User: The site is a largely helical surface where positively charged lysines and arginines lie among hydrophobic side chains. How can an antibody accommodate both?

The target is Fur-regulated basic protein A from Bacillaceae: MFGKDKIKKKSIDEELIQKIHQLKIEKNRMSTLIKNSVDLNDGVYVDQECINGKYFFLLREARYRKVKGIH

The starting Fv is: VH: DVQLQESGPGLVKPSQSLSLTCSVTGYSITSEYYWSWIRQFPGNKLEWMGYIEADGTTTFNPSLKSRFSITRDTSKNQFFLKLNSVTTEDTATYYCTRDPIGEPSSGFWGQGTSVTVSS VL: DIQLTQTTSSLSASLGDRVTISCRASQDVYLFLNWYQQKPDGTVKLLIYYADNLQSGVPSRFTASGSGRDYSLAISNLEQEDIATYFCQQMLYSPETFGGGTKLEIK

Predicted structure:
């Protein structure tokens, strides 16, 4: 019983972790872009907030799944 | 701005129960987040005791077993700790906190309340 | 339980220095690691959440990095107000756990 549940949960967790790492890379890249640039339009700052929002949402989801032991 | 404030007795006799209140202003404890109790022993060691979530679900440190509980009064925006059968080893500074969960300014601590367990 | 080890328990430095405080977890905590500052009067303030994100209102001379099991907090241009004890915390696995702290003194 435990093996099947852990395999299924592990596969979902792995996909979530991969997405979190991808968003962290995008977040860091956007931060570097803004730091090294001048005269950026408002759309760039909106994009930054969207990336940050997705990143932190997935971090909260990952904590929830690990803490709650979702099966 | 979010603020947390601990209150309760500073002195409790061994074998009695410790009860503390965390009063929260600036945010509803039923909206989001994990609302925690953390204590600091003499010598600075920090121990997470447990939390209550916005939906009322509780999770406790196994080290506290059945001695510890967290309840709340959502109409007063307060959550409570109760620790039964205390000993001198429960002497600590008790903090209530909102756990950080990925928003700017998401994590907050109360100023702490000192509790001594002594005859 | 996840053990967090801060191998340096006490650190002495001069104003204007840069210091680095390390925290090693007994297993991967997947960036769910926070840094706190505790002043001598007992007040605690979040500095860094989720490994490297600066809490609002914290000076930019505080930075952090890490992944997996290894995390660090760096403080540049040390000021008198930085006299404190610094704790790491993991908050992914239950029970949540803290490092033993690193006390920073300024000469």
């Amino acid at each position: 019983m435990f093996g099947k549940d852990k395999i299924k949960k592990k596969s979902i967790d792995e996909e979530l972790i991969q997405k979190i790492h991808q968003l962290k890379i995008e977040k860091n890249r956007m931060s570097t872009l803004i730091k090294n640039s001048v005269d950026l339009n408002d759309g760039v700052y909106v994009d930054q907030e969207c990336i940050n929002g997705k990143y932190f949402f997935l971090l909260r989801e990952a904590r929830y799944r690990k803490v709650k032991g979702i099966h | 701005d979010v603020q947390l404030q601990e209150s309760g007795p500073g002195l409790v006799k061994p074998s009695q129960s410790l009860s503390l209140t965390c009063s929260v202003t600036g945010y509803s404890i039923t909206s989001e987040y994990y609302w925690s109790w953390i204590r600091q022993f003499p010598g600075n060691k920090l121990e997470w005791m447990g939390y209550i979530e916005a939906d009322g679900t509780t999770t406790f440190n196994p080290s506290l077993k059945s001695r510890f509980s967290i309840t709340r009064d959502t109409s007063k925006n307060q959550f409570f700790l109760k620790l039964n059968s205390v000993t001198t080893e429960d002497t600590a500074t008790y903090y209530c906190t909102r756990d950080p969960i990925g928003e700017p300014s998401s994590g907050f601590w109360g100023q702490g309340t000192s509790v001594t367990v002594s005859s | 339980d996840i053990q967090l080890t801060q191998t340096t328990s006490s650190l002495s430095a001069s104003l204007g220095d840069r210091v680095t405080i390390s925290c090693r977890a007994s297993q991967d905590v997947y960036l769910f690691l926070n840094w706190y500052q505790q002043k001598p009067d007992g007040t605690v303030k979040l500095l860094i959440y989720y490994a490297d994100n600066l809490q609002s209102g914290v000076p930019s001379r505080f930075t952090a990095s890490g992944s997996g099991r290894d995390y660090s907090l760096a403080i540049s241009n040390l000021e008198q107000e930085d006299i404190a004890t610094y704790f790491c915390q993991q908050m992914l696995y239950s029970p949540e756990t803290f490092g033993g702290g690193t006390k920073l003194e300024i000469k």

Model: Covering hydrophobic surface helps, but nearby charges need water or a polar partner. Every structure and outcome here is a computed prediction, not a measurement. Antibody residues are marked heavy or light and numbered sequentially along each chain; all others are the target's. The starting design has no reliable pose, so its contacts are unknown.

User: Would light E96Q, in CDR-L3, hurt binding?

Model: Yes, it's predicted to hurt. The mutation removes a negative charge, which may matter against so basic a surface, but no pose confirms that.

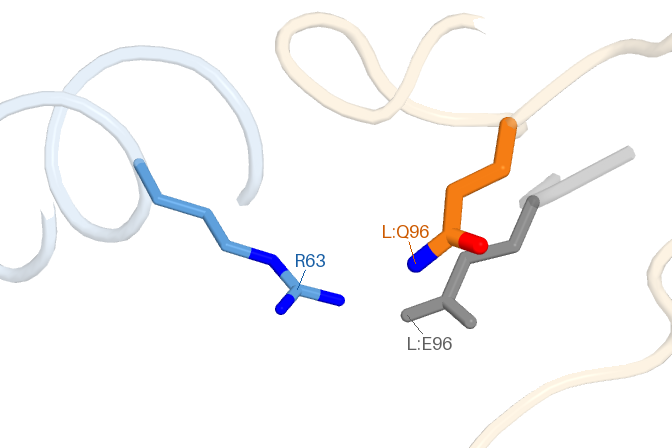
Light E96Q with Arg63, showing the old side chain in gray, the new in orange and target residues in blue. Throughout, dashed lines are the polar contacts of just the one model drawn; the description keeps to bonds found in a majority of the models.

User: Would heavy I101A (CDR-H3) + light D52S (CDR-L2) + light Y93R (CDR-L3) bind less well than the start?

Model: Yes, less well, by prediction. The pose stays uncertain, and no single mutation can be blamed.

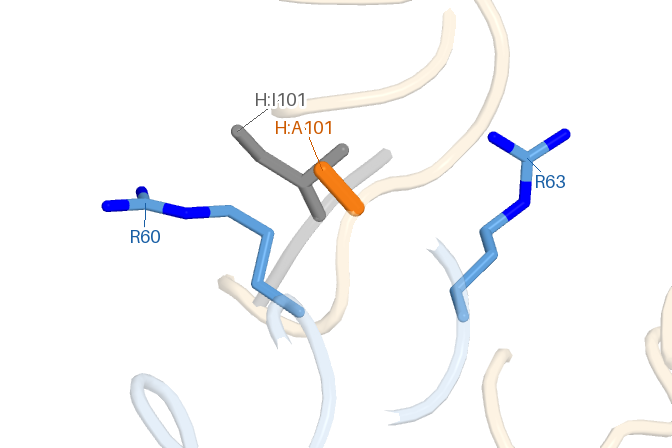
Heavy I101A with Arg60 and Arg63.

User: Is heavy Y34R (CDR-H1) + light L92I (CDR-L3) tighter or looser?

Model: Predicted looser. Added positive charge may be unwelcome, though there are no dependable contacts to check.

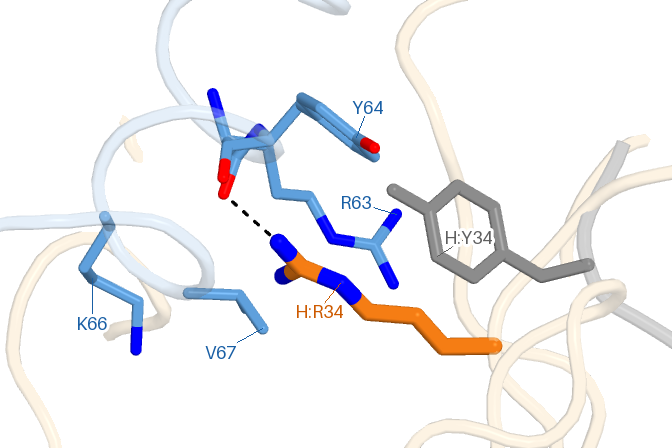
Heavy Y34R with Arg63, Tyr64, Lys66 and Val67.

User: Would you keep light L31I, in CDR-L1, or drop it?

Model: Either way; predicted binding doesn't shift with this conservative swap, and the pose remains unresolved. Leucine stays.

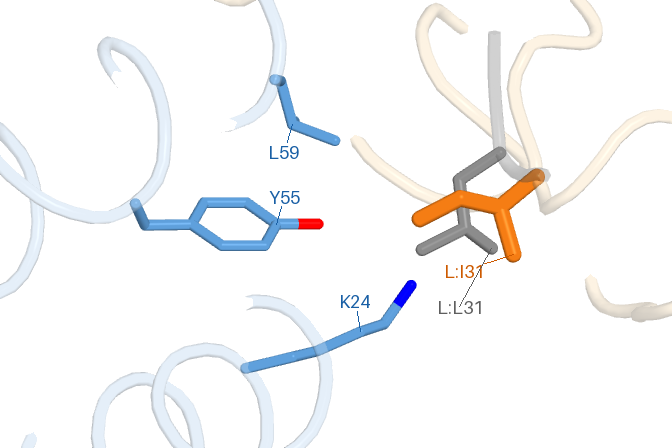
Light L31I with Lys24, Tyr55 and Leu59.

User: Is heavy E103A (CDR-H3) + light E96S beneficial?

Model: No, it is predicted to be detrimental, again without a reliable pose. Both mutants that neutralize light Glu96 fare worse, suggesting its charge is useful.

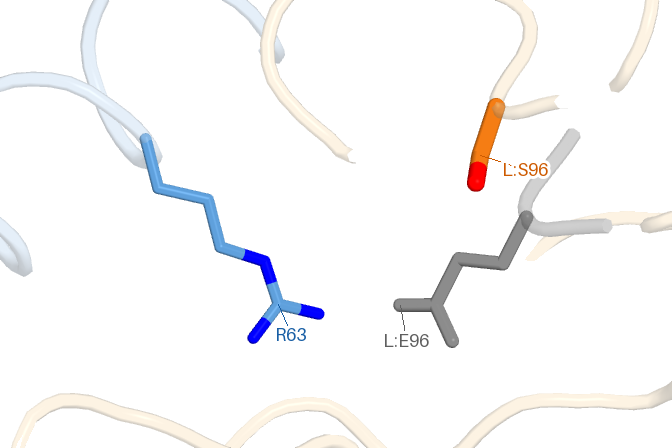
Light E96S with Arg63.

User: Does heavy D99E+I101R, in CDR-H3, reduce affinity?

Model: No, predicted affinity rises greatly, and a credible pose appears. Heavy Glu99 forms a salt bridge with Arg63, perhaps thanks to its longer reach. Heavy Arg101 rests against Arg60 and makes a backbone hydrogen bond with it, despite their like charges. The credit can't be divided, and both carry forward in the best design so far.

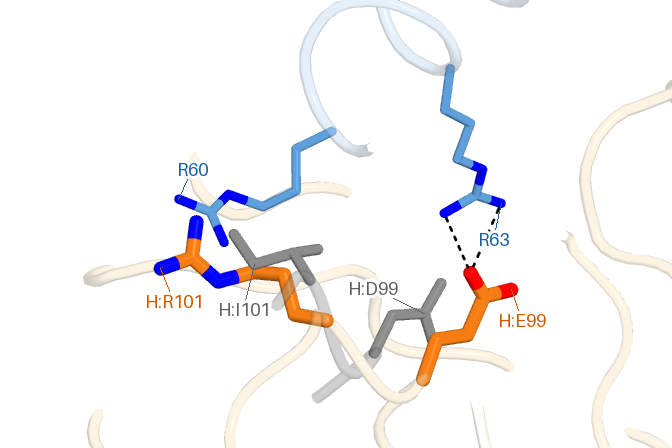
Heavy D99E+I101R with Arg60 and Arg63.

User: Light Tyr50, in CDR-L2, lies against Phe56 and Leu59. Would light Y50K hurt?

Model: Yes, it's predicted to hurt badly, and the pose becomes unreliable. Lysine is probably a poor substitute for an aromatic ring on this hydrophobic patch.

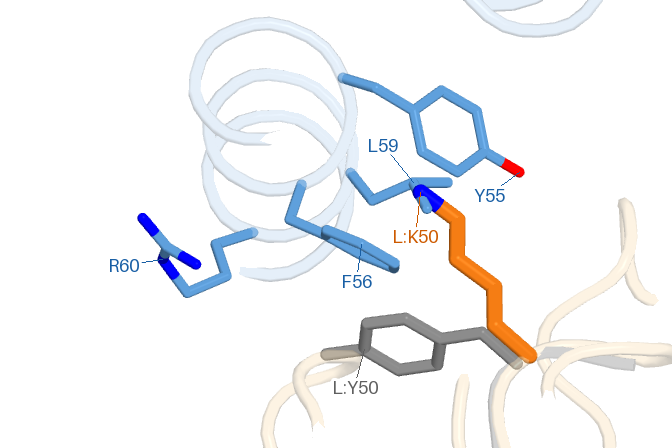
Light Y50K, overlaid on the earlier design's pose, with Tyr55, Phe56, Leu59 and Arg60.

User: Light Tyr93 leans on Lys66. Would light Y93R alone bind less well than the best design so far?

Model: Yes, far less well in the prediction, with no trustworthy pose. A ring can lie along lysine's hydrocarbon stem, whereas arginine likely repels its charged tip.

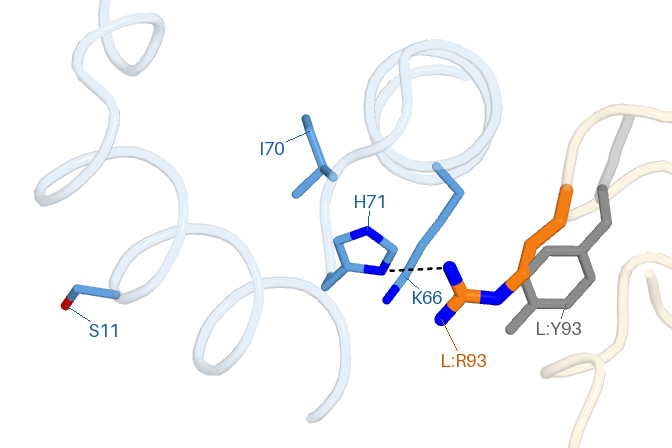
Light Y93R with Ser11, Lys66, Ile70 and His71.

User: Light Leu92 contacts Arg63 and Lys66. Is light L92P tighter or looser?

Model: Predicted much looser, and the pose is no longer clear. Proline restricts the backbone and may reshape CDR-L3.

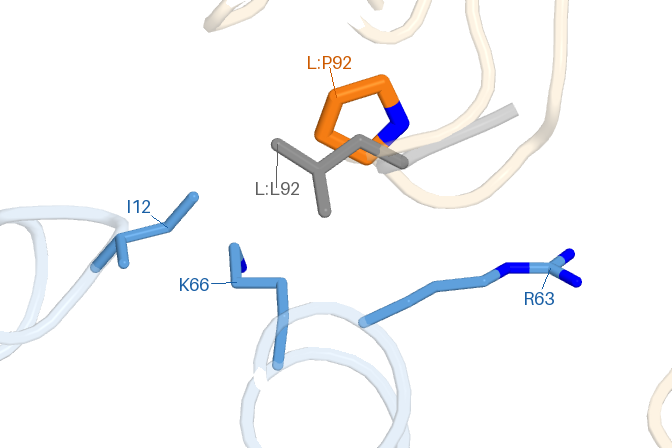
Light L92P, overlaid on the earlier design's pose, with Ile12, Arg63 and Lys66.

User: And light L92P+Y93N, which replaces both of those Lys66 neighbors: keep or drop?

Model: Drop it; predicted binding suffers, though less than with proline alone. Light Pro92 fits against Arg63, Lys66 and Val67, while light Asn93 only grazes Lys66. Elsewhere, hydrogen bonds rearrange and light Tyr50 leaves Phe56. Proline can evidently be accommodated, but the contacts don't explain why asparagine softens the loss.

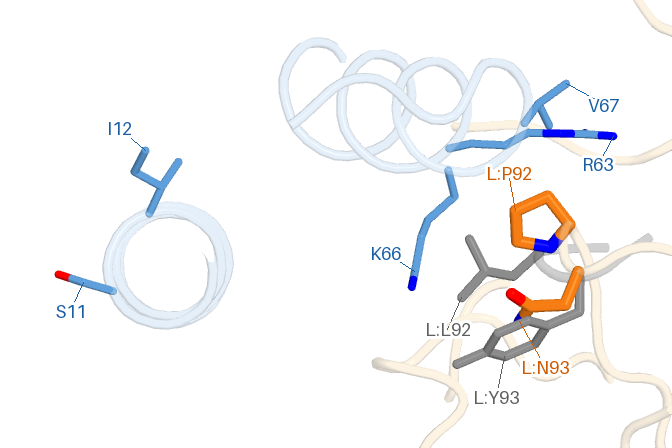
Light L92P+Y93N with Ile12, Arg63, Lys66 and Val67.

User: Light Leu31 just brushes Lys24 and Tyr55. Is light L31F beneficial?

Model: No, it is predicted to be detrimental. The ring does pack against Ile20 and Lys24, so the contacts leave the loss unexplained; its bulk may be awkward here.

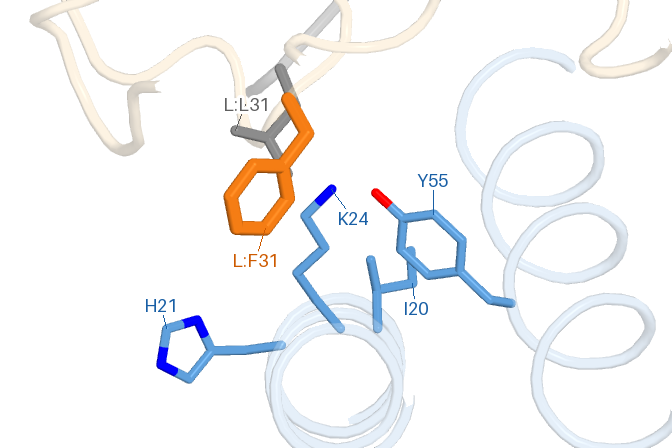
Light L31F with Ile20, His21, Lys24 and Tyr55.

User: Heavy Thr57, in CDR-H2, hardly reaches Lys68. Does heavy T57Q reduce affinity?

Model: No, predicted affinity seems steady. Glutamine hydrogen-bonds to Lys68, but a bond between two flexible side chains may merely replace bonds to water. Threonine stays.

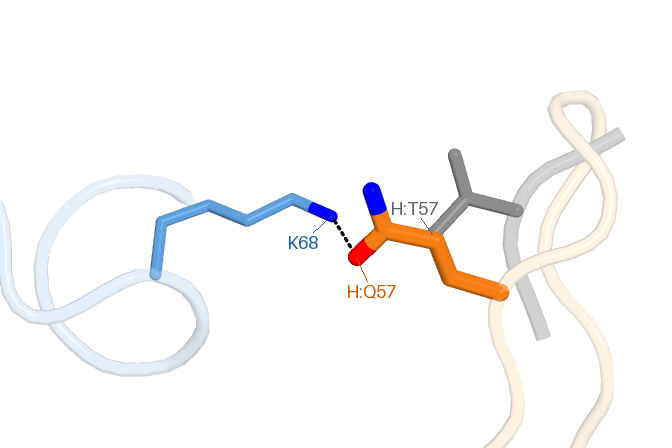
Heavy T57Q with Lys68.

User: Light Asp52 forms a salt bridge with Lys24, and light Asn53 hydrogen-bonds to Lys27 and touches Phe56. Would light D52W+N53Q hurt?

Model: Yes, it's predicted to hurt severely, leaving no dependable pose. Replacing a charge partner with bulky tryptophan is a plausible cause, but the glutamine may contribute.

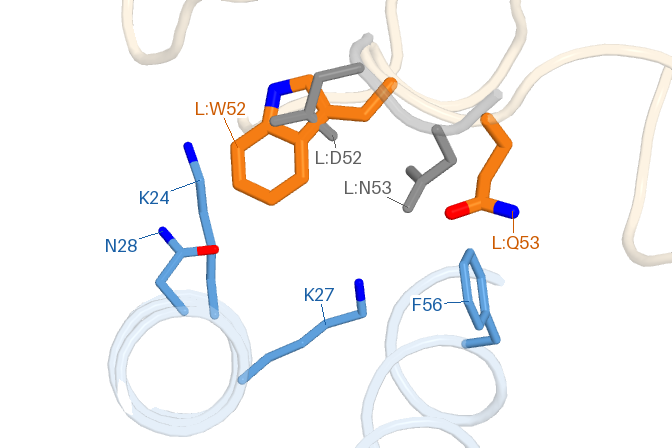
Light D52W+N53Q with Lys24, Lys27, Asn28 and Phe56.

User: Light Phe32, in CDR-L1, sits against Leu59, Ala62 and Arg63. Would light F32Y bind less well?

Model: No, it's predicted to bind far better, and it becomes the best design so far. Tyrosine packs against Ile12, Leu59 and Arg63 and hydrogen-bonds to the backbone of Leu59. Its hydroxyl probably anchors the ring without sacrificing hydrophobic contact. Light Leu92 also trades Arg63 for Ile12 and gains a backbone hydrogen bond with Lys66, while heavy Asp55 gains a salt bridge with Lys68.

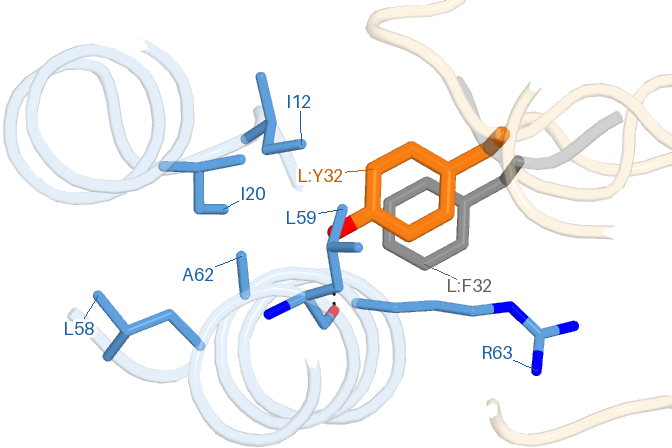
Light F32Y with Ile12, Leu59, Ala62 and Arg63.

User: Heavy Arg101 contacts Arg60, heavy Gly102 skims Phe56, and heavy Glu103 has no lasting contact. Is heavy R101Q+G102S+E103R tighter or looser?

Model: Predicted tighter, so all three carry forward. Heavy Gln101 still packs against Arg60, without the backbone bond or the like charge, and heavy Ser102 just touches Arg60. Heavy Arg103 forms a salt bridge with Glu49 and lies along Asn52 and Phe56, while heavy Glu32 gains a salt bridge with Arg60. Moving the positive charge toward an acidic partner likely helps, though no mutation is isolated.

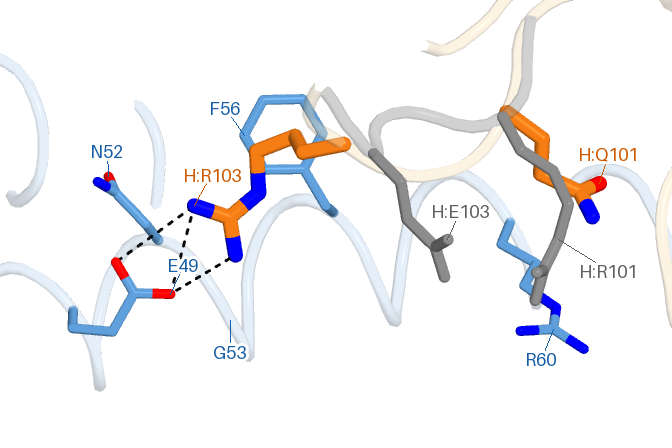
Heavy R101Q+E103R with Glu49, Asn52, Phe56 and Arg60.

User: Heavy Ser102 grazes Arg60, light Tyr32 holds Ile12, Leu59 and Arg63, and light Leu92 meets Ile12 and Lys66. Would you keep heavy S102H + light Y32N + light L92Y?

Model: Drop it; predicted binding suffers greatly. Heavy His102 gains Phe56 packing and a hydrogen bond to Arg60, and light Tyr92 contacts Arg63 and Lys66. But light Asn32 scarcely reaches Arg63, and two heavy-chain bonds to Lys68 disappear. Losing the anchored ring is my main suspect, though the three effects can't be separated.

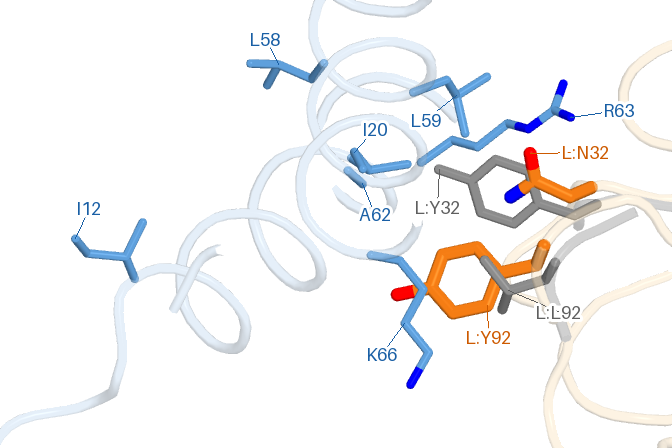
Light Y32N+L92Y with Ile12, Leu59, Arg63 and Lys66.

User: Heavy Tyr34 rests on Arg63 and Val67. Is heavy Y34Q beneficial?

Model: No, it is predicted to be strongly detrimental. Glutamine hydrogen-bonds to Arg63 but gives up the packing. Heavy Thr57 also loses a hydrogen bond to Lys68, heavy Gln101 its Arg60 contact, and heavy Arg103 its Glu49 salt bridge. The ring probably helps seat the whole heavy chain.

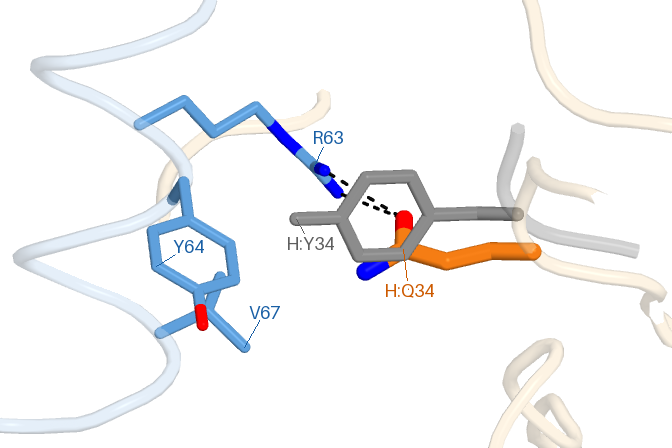
Heavy Y34Q with Arg63, Tyr64 and Val67.

User: Which design is best overall, and what does this target want?

Model: The best carries heavy D99E+R101Q+G102S+E103R, with position 101 originally isoleucine, plus light F32Y. It is predicted to bind far better than the start, with a confidently modelled interface: VH: DVQLQESGPGLVKPSQSLSLTCSVTGYSITSEYYWSWIRQFPGNKLEWMGYIEADGTTTFNPSLKSRFSITRDTSKNQFFLKLNSVTTEDTATYYCTREPQSRPSSGFWGQGTSVTVSS VL: DIQLTQTTSSLSASLGDRVTISCRASQDVYLYLNWYQQKPDGTVKLLIYYADNLQSGVPSRFTASGSGRDYSLAISNLEQEDIATYFCQQMLYSPETFGGGTKLEIK

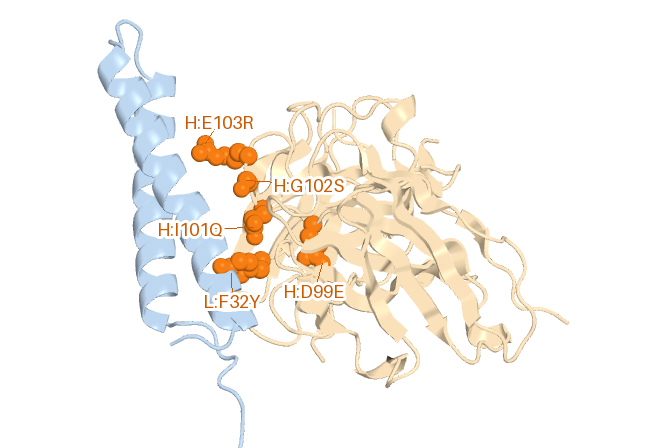
The final complex, with the target in pale blue, the binder in pale orange and side chains that differ from the start as orange spheres.

The predictions favor acidic partners for the target's positive charges: heavy Glu99 and light Glu96 for Arg63, heavy Glu32 for Arg60, heavy Glu53 and Asp55 for Lys68, and light Asp52 for Lys24. Heavy Arg103 supplies the reverse pairing with Glu49.

They also favor tyrosines on hydrophobic surfaces and side-chain stems: light Tyr32 on Leu59 with its hydrogen bond, light Tyr50 on Phe56 and Leu59, light Tyr93 on Lys66, and heavy Tyr34 on Arg63 and Val67. Light Tyr30 and Leu92 cover Ile12.

They disfavor swapping the tested tyrosines for charged or smaller polar residues, neutralizing light Glu96, and placing proline at light 92 or phenylalanine at light 31. An extra hydrogen bond appears most valuable when the packing around it is preserved.